# Varying a minibinder against SufE

The target is the Fe-S cluster assembly protein SufE from Chromatiales.

Target sequence: MSDPKAAIAELNEEFAFFDDWTDRYQYIIDMGKQLPAFPADKQDDAHKFHGCQSQVWFDYAWDGDRLMLQGTSDATIVKGLIALLFRVYNGQTAEDILATDPELLDTLGLKAHLSANRATGLVGMIQKIRSIAAESGH

Starting binder: NKYGLKVVEVDPFKNNDGEMDLAVIYEDDGEEKFVAVPVKDRPKLEEIVKNYDEEEMKEFIKKYQ

Folding the sequences together gives this model.
């Protein structure tokens, strides 16, 4: 089972296959297509994440010491960003999440190539995941 | 048939040259696809969307495939 640092390294290797940000953008969209369905009965205000302009729904639970994440969006690229973040954080311990510098994600170039609104939403989702880990008492 | 090309979302992003492109996300016979459209072509894209002209949209998208 890879930790968040290893997952980020894998994502960097995958992105390096493409020379062009247009292709990397497509790759993010493709990751979103693989995101497991989010229960329709949880697409409500209680599960809504307010850090994005798009509608984002989010849920989590602890399976033992591992954080399990679910989420979706009505915006295609945001759904892709959620899937990308889950590659890094889903099924990880609070210790490993908090030990991983969130600035390592900057090596992917996302903030430099996404629009300001998308980049802000991405940062907000990262901060939310890390706050869940920090507040768990682990 | 009635299953054609439908633009679902338009999202700006920065390309390798540091210039803004539009990610035009569309459904083509139920399959979601993407093309990058230069920002300079936004007025034509918006005109086609406003006119609801599916055939013109297909021709427009094809230029960037």
């Amino acid at each position: 089972m890879s930790d968040p640092k290893a997952a980020i390294a894998e994502l960097n290797e995958e992105f390096a296959f493409f020379d062009d940000w247009t292709d990397r953008y497509q790759y993010i969209i493709d990751m979103g297509k693989q995101l497991p369905a989010f229960p329709a009965d949880k697409q409500d205000d209680a599960h809504k994440f307010h850090g994005c302009q798009s509608q984002v729904w989010f849920d989590y639970a602890w399976d033992g010491d591992r954080l399990m994440l679910q989420g979706t969006s009505d915006a295609t690229i945001v759904k892709g960003l959620i899937a990308l973040l889950f590659r890094v954080y889903n099924g990880q311990t609070a210790e490993d999440i908090l030990a991983t510098d969130p600035e390592l994600l900057d090596t992917l170039g996302l903030k430099a190539h996404l629009s300001a609104n998308r980049a802000t939403g991405l940062v907000g989702m990262i901060q939310k995941i890390r706050s869940i880990a920090a507040e768990s008492g682990h | 048939n009635k299953y054609g090309l439908k633009v679902v979302e338009v999202d700006p992003f920065k390309n390798n040259d540091g210039e803004m492109d539009l990610a035009v996300i569309y459904e083509d016979d139920g399959e979601e696809k993407f093309v990058a459209v230069p920002v300079k072509d936004r007025p034509k894209l918006e005109e086609i969307v406003k006119n609801y002209d599916e055939e013109e949209m297909k021709e427009f998208i094809k230029k960037y495939q």

All structures and binding outcomes here are computer predictions, not measurements.

## D11→W, P12→Y, E32→Q

Q: On binder strand 1, D11 hydrogen-bonds to target Y25 and forms a salt bridge with R118, while P12 grazes target S115. On strand 3, E32 hydrogen-bonds to target K33 and T76. What happens with two aromatics and a glutamine?

A: The variant is predicted to bind far worse than the start, which remains the baseline. No reliable pose emerges. Losing the salt bridge may contribute, though no change is tested alone.

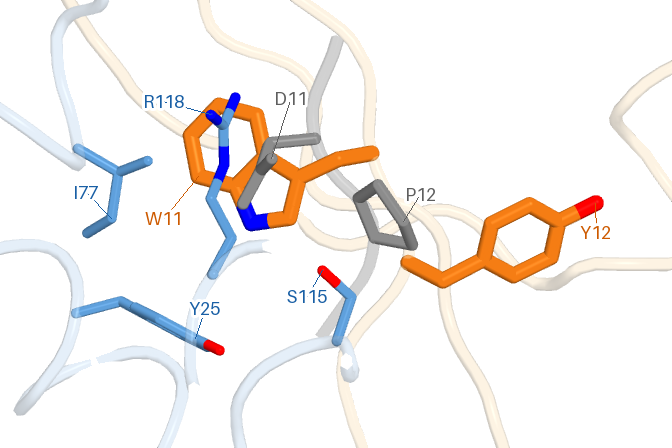
D11→W and P12→Y, with old side chains gray, new ones orange, and target Y25, I77, S115 and R118 blue. Here and below, any dashes link polar atoms that lie close in one sampled model; the text counts only contacts that most of the models share.

## E9→L, P12→T, E32→W

Q: Binder E9, on strand 1, lies against target A75, hydrogen-bonds to T76 and pairs with R118. What if it becomes leucine while P12 and E32 also change?

A: The modelled interaction gets much weaker, with no dependable placement. Leucine cannot reproduce glutamate's side-chain hydrogen bonds, a plausible cost.

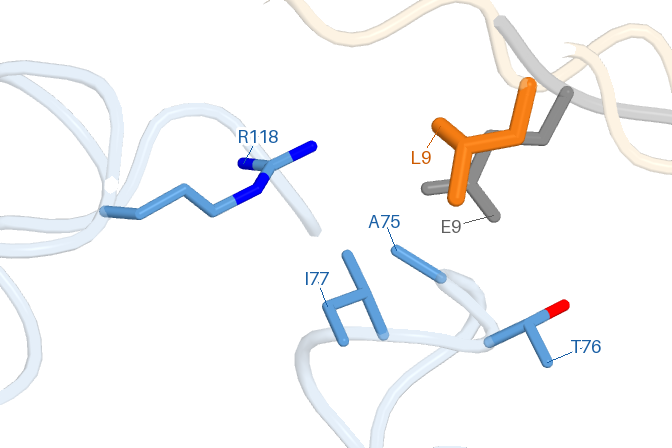
E9→L beside target A75, T76, I77 and R118.

## D11→E, N16→T

Q: Binder D11 engages target Y25 and R118, and loop residue N16 hydrogen-bonds to the target backbone at D19 and W21. How do a longer acid and a threonine fare?

A: The pair is predicted to be beneficial and becomes the baseline. E11 keeps the R118 salt bridge and hydrogen-bonds to target S115 instead of Y25, while binder E9 loses its own bridge to R118. T16 rests against target D20 and retains the W21 bond. Glutamate's reach may suit R118, but either change could be responsible.

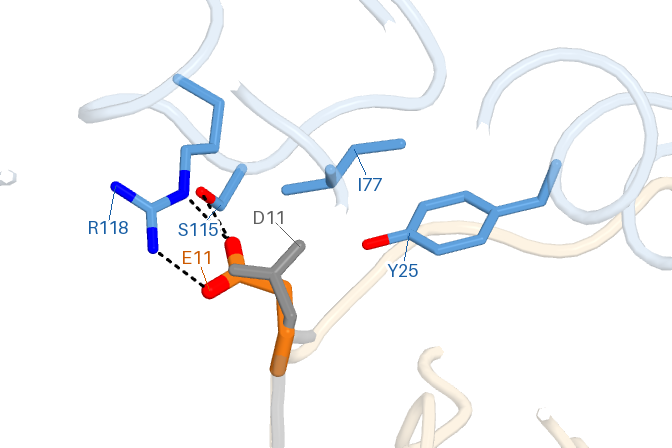
D11→E among target Y25, I77, S115 and R118.

## N15→G, E32→P

Q: Binder N15, on strand 1, brushes target W21 and H113, while E32 bonds to target K33 and T76. What do flexible glycine and rigid proline bring?

A: Together they are predicted to destabilize the complex greatly. G15 makes a backbone hydrogen bond to target H113, and P32 meets target I29 and K33. Despite new polar contacts elsewhere, binder F13 and A36 lose their packing against target T22, perhaps because glycine loosens the strand.

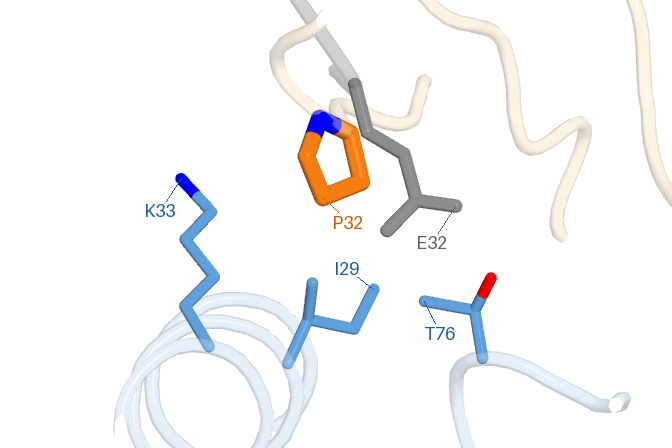
E32→P near target I29, K33 and T76.

## E11→W, F34→N

Q: Binder E11 pairs with target R118, and F34, on strand 3, covers target T22, Y25, Q26 and I29. What follows from tryptophan and asparagine here?

A: Predicted binding is far worse, and the binder has no convincing pose. Removing both a salt bridge and a broad nonpolar contact is the likely cause.

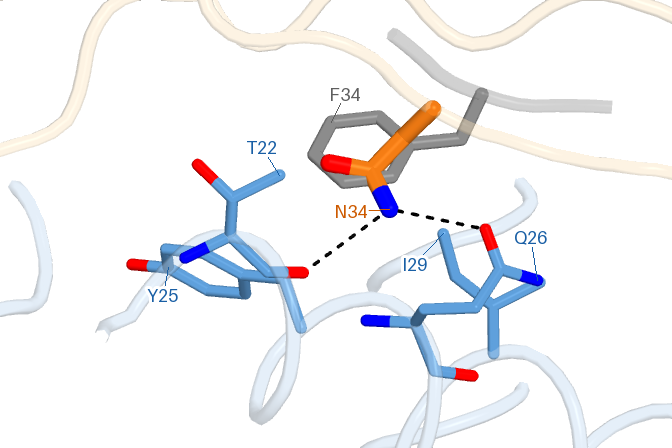
F34→N facing target T22, Y25, Q26 and I29.

## E11→D, F13→N, A23→I

Q: Binder F13, on strand 1, sits against target T22 and Y25, and A23, on strand 2, also touches Y25. What if they change while E11, the partner of target R118, shortens?

A: This is predicted to be highly damaging, leaving the pose uncertain. Aspartate at 11 allowed a pose in the starting binder, so suspicion falls more on the lost ring or on crowding at Y25.

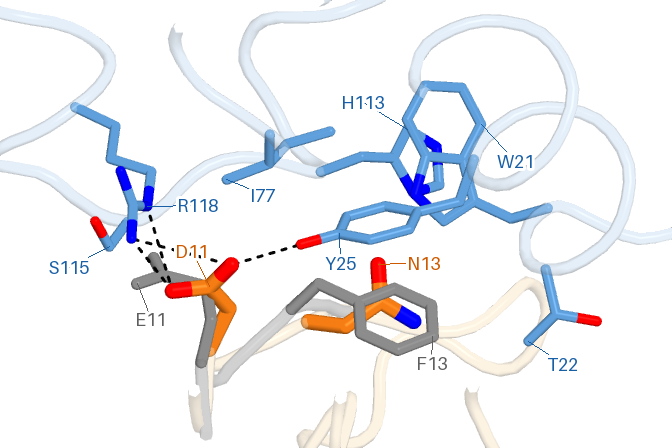
E11→D and F13→N with target residues including T22, Y25 and R118.

## E9→R, E11→K, I25→L

Q: Binder E9 bonds to target T76, E11 pairs with target R118, and I25, on strand 2, leans on T76. How do two positive charges and a leucine compare?

A: They are predicted to bind much worse, without a trustworthy pose. Reversing both charges probably turns attraction to R118 into repulsion.

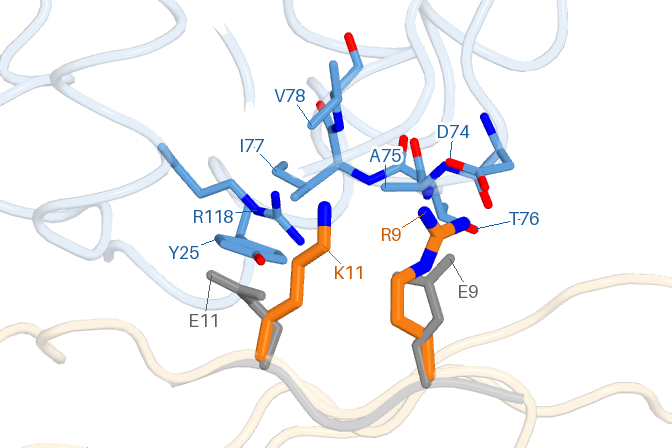
E9→R and E11→K overlaid on the baseline pose, near target D74, T76 and R118.

## N15→Q, F34→Q

Q: Binder N15 lightly touches target W21 and H113, while F34 spans the target helix from T22 to I29. What does glutamine do at both positions?

A: The modelled interaction gets weaker. Q15 hydrogen-bonds to target T22 and Q34 to target Q26, but the ring's packing is gone. The new bonds apparently do not repay the loss of nonpolar surface.

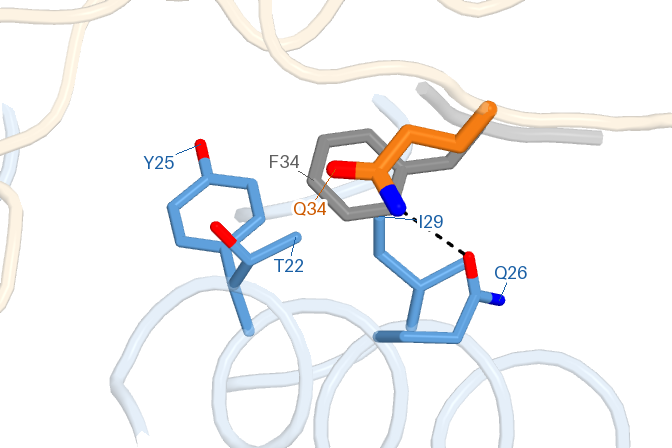
F34→Q beside target T22, Y25, Q26 and I29.

## E9→R, N15→D, F34→Y

Q: Binder E9 holds target T76, N15 skims target W21 and H113, and F34 covers the helix around target Y25. What comes of arginine, aspartate and tyrosine?

A: The combination is predicted to be strongly deleterious. With no reliable pose, contacts cannot assign blame, though arginine may be unable to accept hydrogen bonds from T76 as glutamate can.

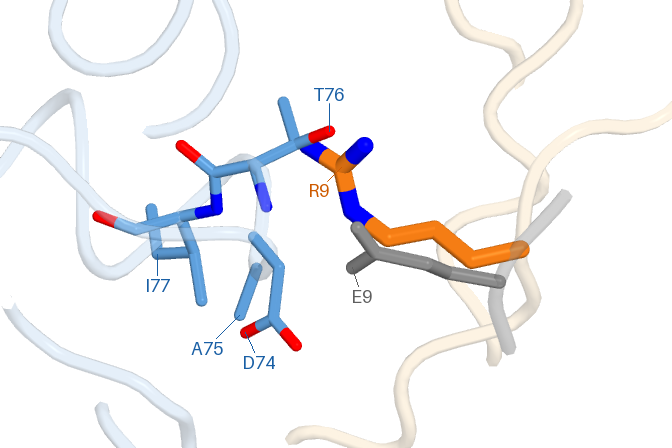
E9→R placed on the baseline pose, by target D74, A75, T76 and I77.

## E9→K, P12→H, A23→V

Q: Binder E9 contacts target A75 and T76, P12 just reaches target S115, and A23 abuts target Y25. What about lysine, histidine and valine?

A: Binding is predicted to be far worse, and the placement is unresolved. Lysine may forfeit the T76 bonds, and valine may crowd Y25.

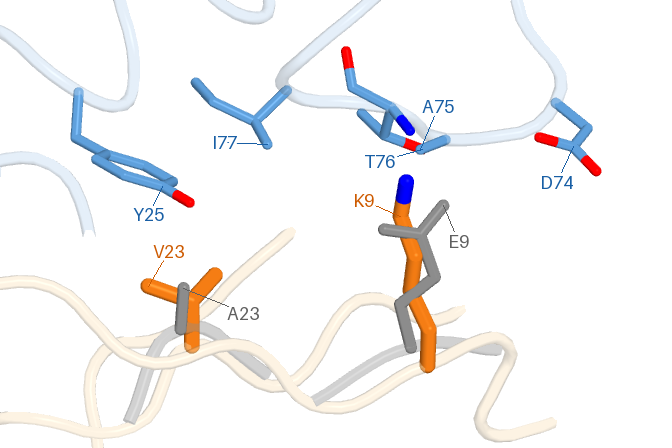
E9→K and A23→V superimposed on the baseline pose, near target Y25, A75 and T76.

## D21→E, E32→S, F34→Y

Q: Binder D21, on strand 2, grazes target T22, E32 bonds to target K33 and T76, and F34 lies along the helix bearing target Y25. How does this trio of changes fare?

A: It is predicted to destabilize the complex severely. E21 makes no lasting contact, and S32 keeps only the backbone bond to K33. Y34 preserves the ring's packing and bonds to the T22 backbone, yet binder F13 and A36 lose their packing on T22. The added hydroxyl may displace them.

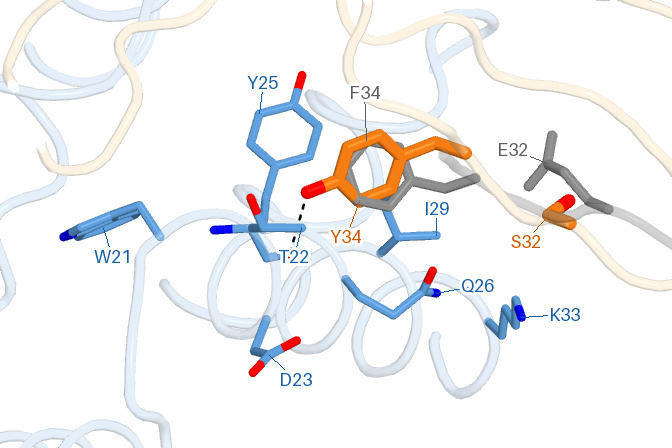
F34→Y and E32→S with target residues including T22, Q26, I29 and K33.

## V8→L, N15→D, K58→E

Q: Binder V8, on strand 1, and K58, on helix 2, have no steady target contacts, and N15 only brushes target W21 and H113. What happens when all three change?

A: The modelled interaction gets much weaker. D15 gains a backbone bond to H113 and the other two stay unengaged, so the contacts do not explain it. Repulsion between D15 and nearby target D20 is one possibility.

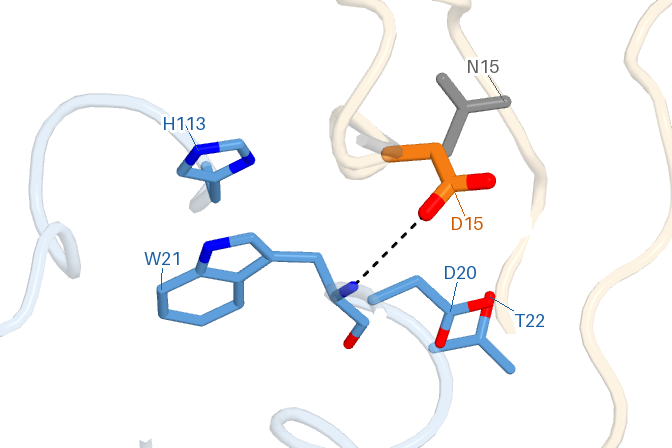
N15→D near target D20, W21, T22 and H113.

## F13→N, T16→K, F34→Y

Q: Binder F13 and F34 both press against target T22 and Y25, while T16 meets target D20 and W21. What do asparagine at 13, lysine at 16 and tyrosine at 34 do?

A: They are predicted to be very damaging, and no credible pose results. Stripping the ring from position 13 plausibly removes important packing.

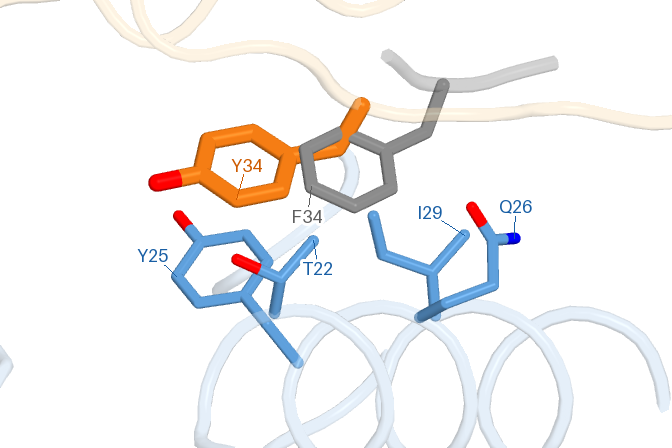
F34→Y alongside target T22, Y25, Q26 and I29.

## M20→E, E32→P, F34→M

Q: Binder M20, on strand 2, has no steady target contact, E32 bonds to target K33 and T76, and F34 covers target T22, Y25, Q26 and I29. What about glutamate, proline and methionine?

A: This variant is predicted to bind better and becomes the baseline. M34 keeps the ring's packing partners, P32 rests on I29, and both backbones hydrogen-bond to Q26. E20 stays unengaged. Binder E31 gains a salt bridge to target K33, E11 a bond to Y25, and F13 packing against target W21.

Flexible, nonpolar methionine may let strand 3 settle against the helix. E32→P also appeared in the much poorer variant with N15→G, so its value may depend on the accompanying changes.

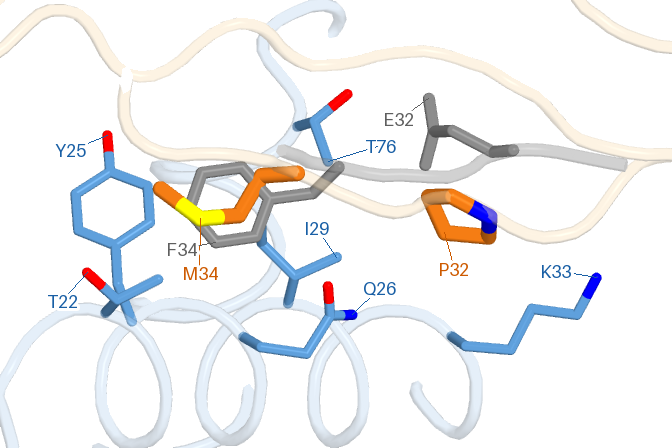
F34→M and E32→P with target T22, Y25, Q26, I29, K33 and T76.

## E11→Q, A23→L, I25→A

Q: Binder E11 now engages target Y25 and R118, A23 touches Y25, and I25 contacts target I29 and T76. What if the acid turns neutral and bulk shifts from 25 to 23?

A: The changes are predicted to be strongly deleterious, with no settled pose. Glutamine cannot form the salt bridge, and leucine may not fit beside Y25.

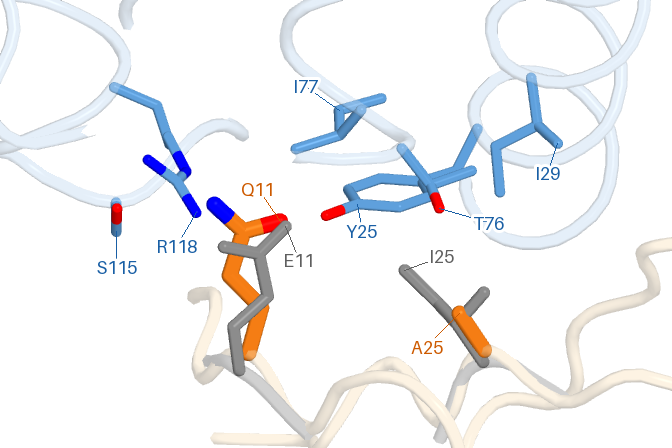
E11→Q and I25→A laid over the baseline pose, near target Y25, I29, T76 and R118.

## V8→T, I25→V, Y52→D

Q: Binder V8 now grazes target T76, I25 touches target I29 and T76, and loop residue Y52 has no steady target contact. How do threonine, valine and aspartate compare?

A: They are predicted to be advantageous, and all enter the baseline. V25 retains T76 but gives up I29, while T8 and D52 make no lasting contacts. The contacts offer no clear reason for the gain.

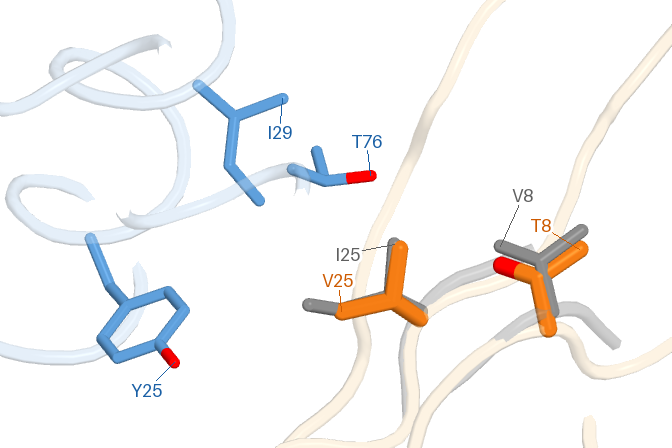
I25→V and V8→T near target Y25, I29 and T76.

## E9→K, E11→D, E31→V

Q: Binder E9 bonds to target T76, E11 pairs with target R118, and E31, on strand 3, pairs with target K33. What follows from changing all three glutamates?

A: The modelled interaction gets far weaker, with no dependable pose, so the baseline stands. Losing the T76 bonds and the K33 salt bridge probably contributes.

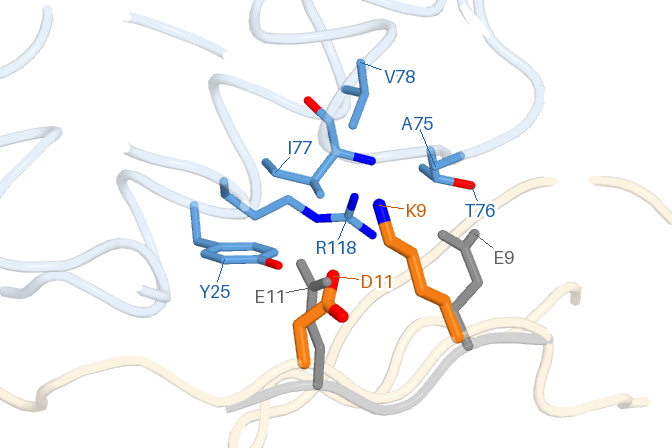
E9→K and E11→D overlaid on the baseline pose, near target Y25, T76 and R118.

## The resulting design and what SufE favors

The best design comes from the V8→T, I25→V, Y52→D variant and also carries D11→E, N16→T, M20→E, E32→P and F34→M. It is predicted to bind far better than the start, with a confidently modelled interface.

Final binder: NKYGLKVTEVEPFKNTDGEEDLAVVYEDDGEPKMVAVPVKDRPKLEEIVKNDDEEEMKEFIKKYQ

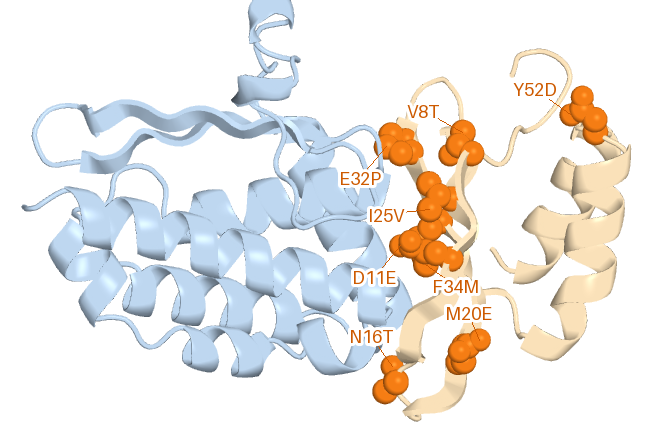
The final complex, with the target pale blue, the binder pale orange, and side chains that differ from the start as orange spheres.

The predictions favor nonpolar packing along the target helix from W21 to I29: phenylalanine at binder position 13, methionine at 34 together with proline at 32, and small alanines at 23 and 36. A modest branched side chain at 25 suits target T76.

Around this patch they favor binder glutamates: E9 to hydrogen-bond with target T76, E11 to pair with target R118, and E31 to pair with target K33. The backbones of binder K14 and N15 bond to target H113, and T16 meets target D20 and W21.

They disfavor positive charge at 9, loss of the acid at 11, amides at 13 or 34, tyrosine at 34, extra bulk at 23, and the replacements tried for N15. Every variant combines changes, so these preferences are inferred from recurring patterns.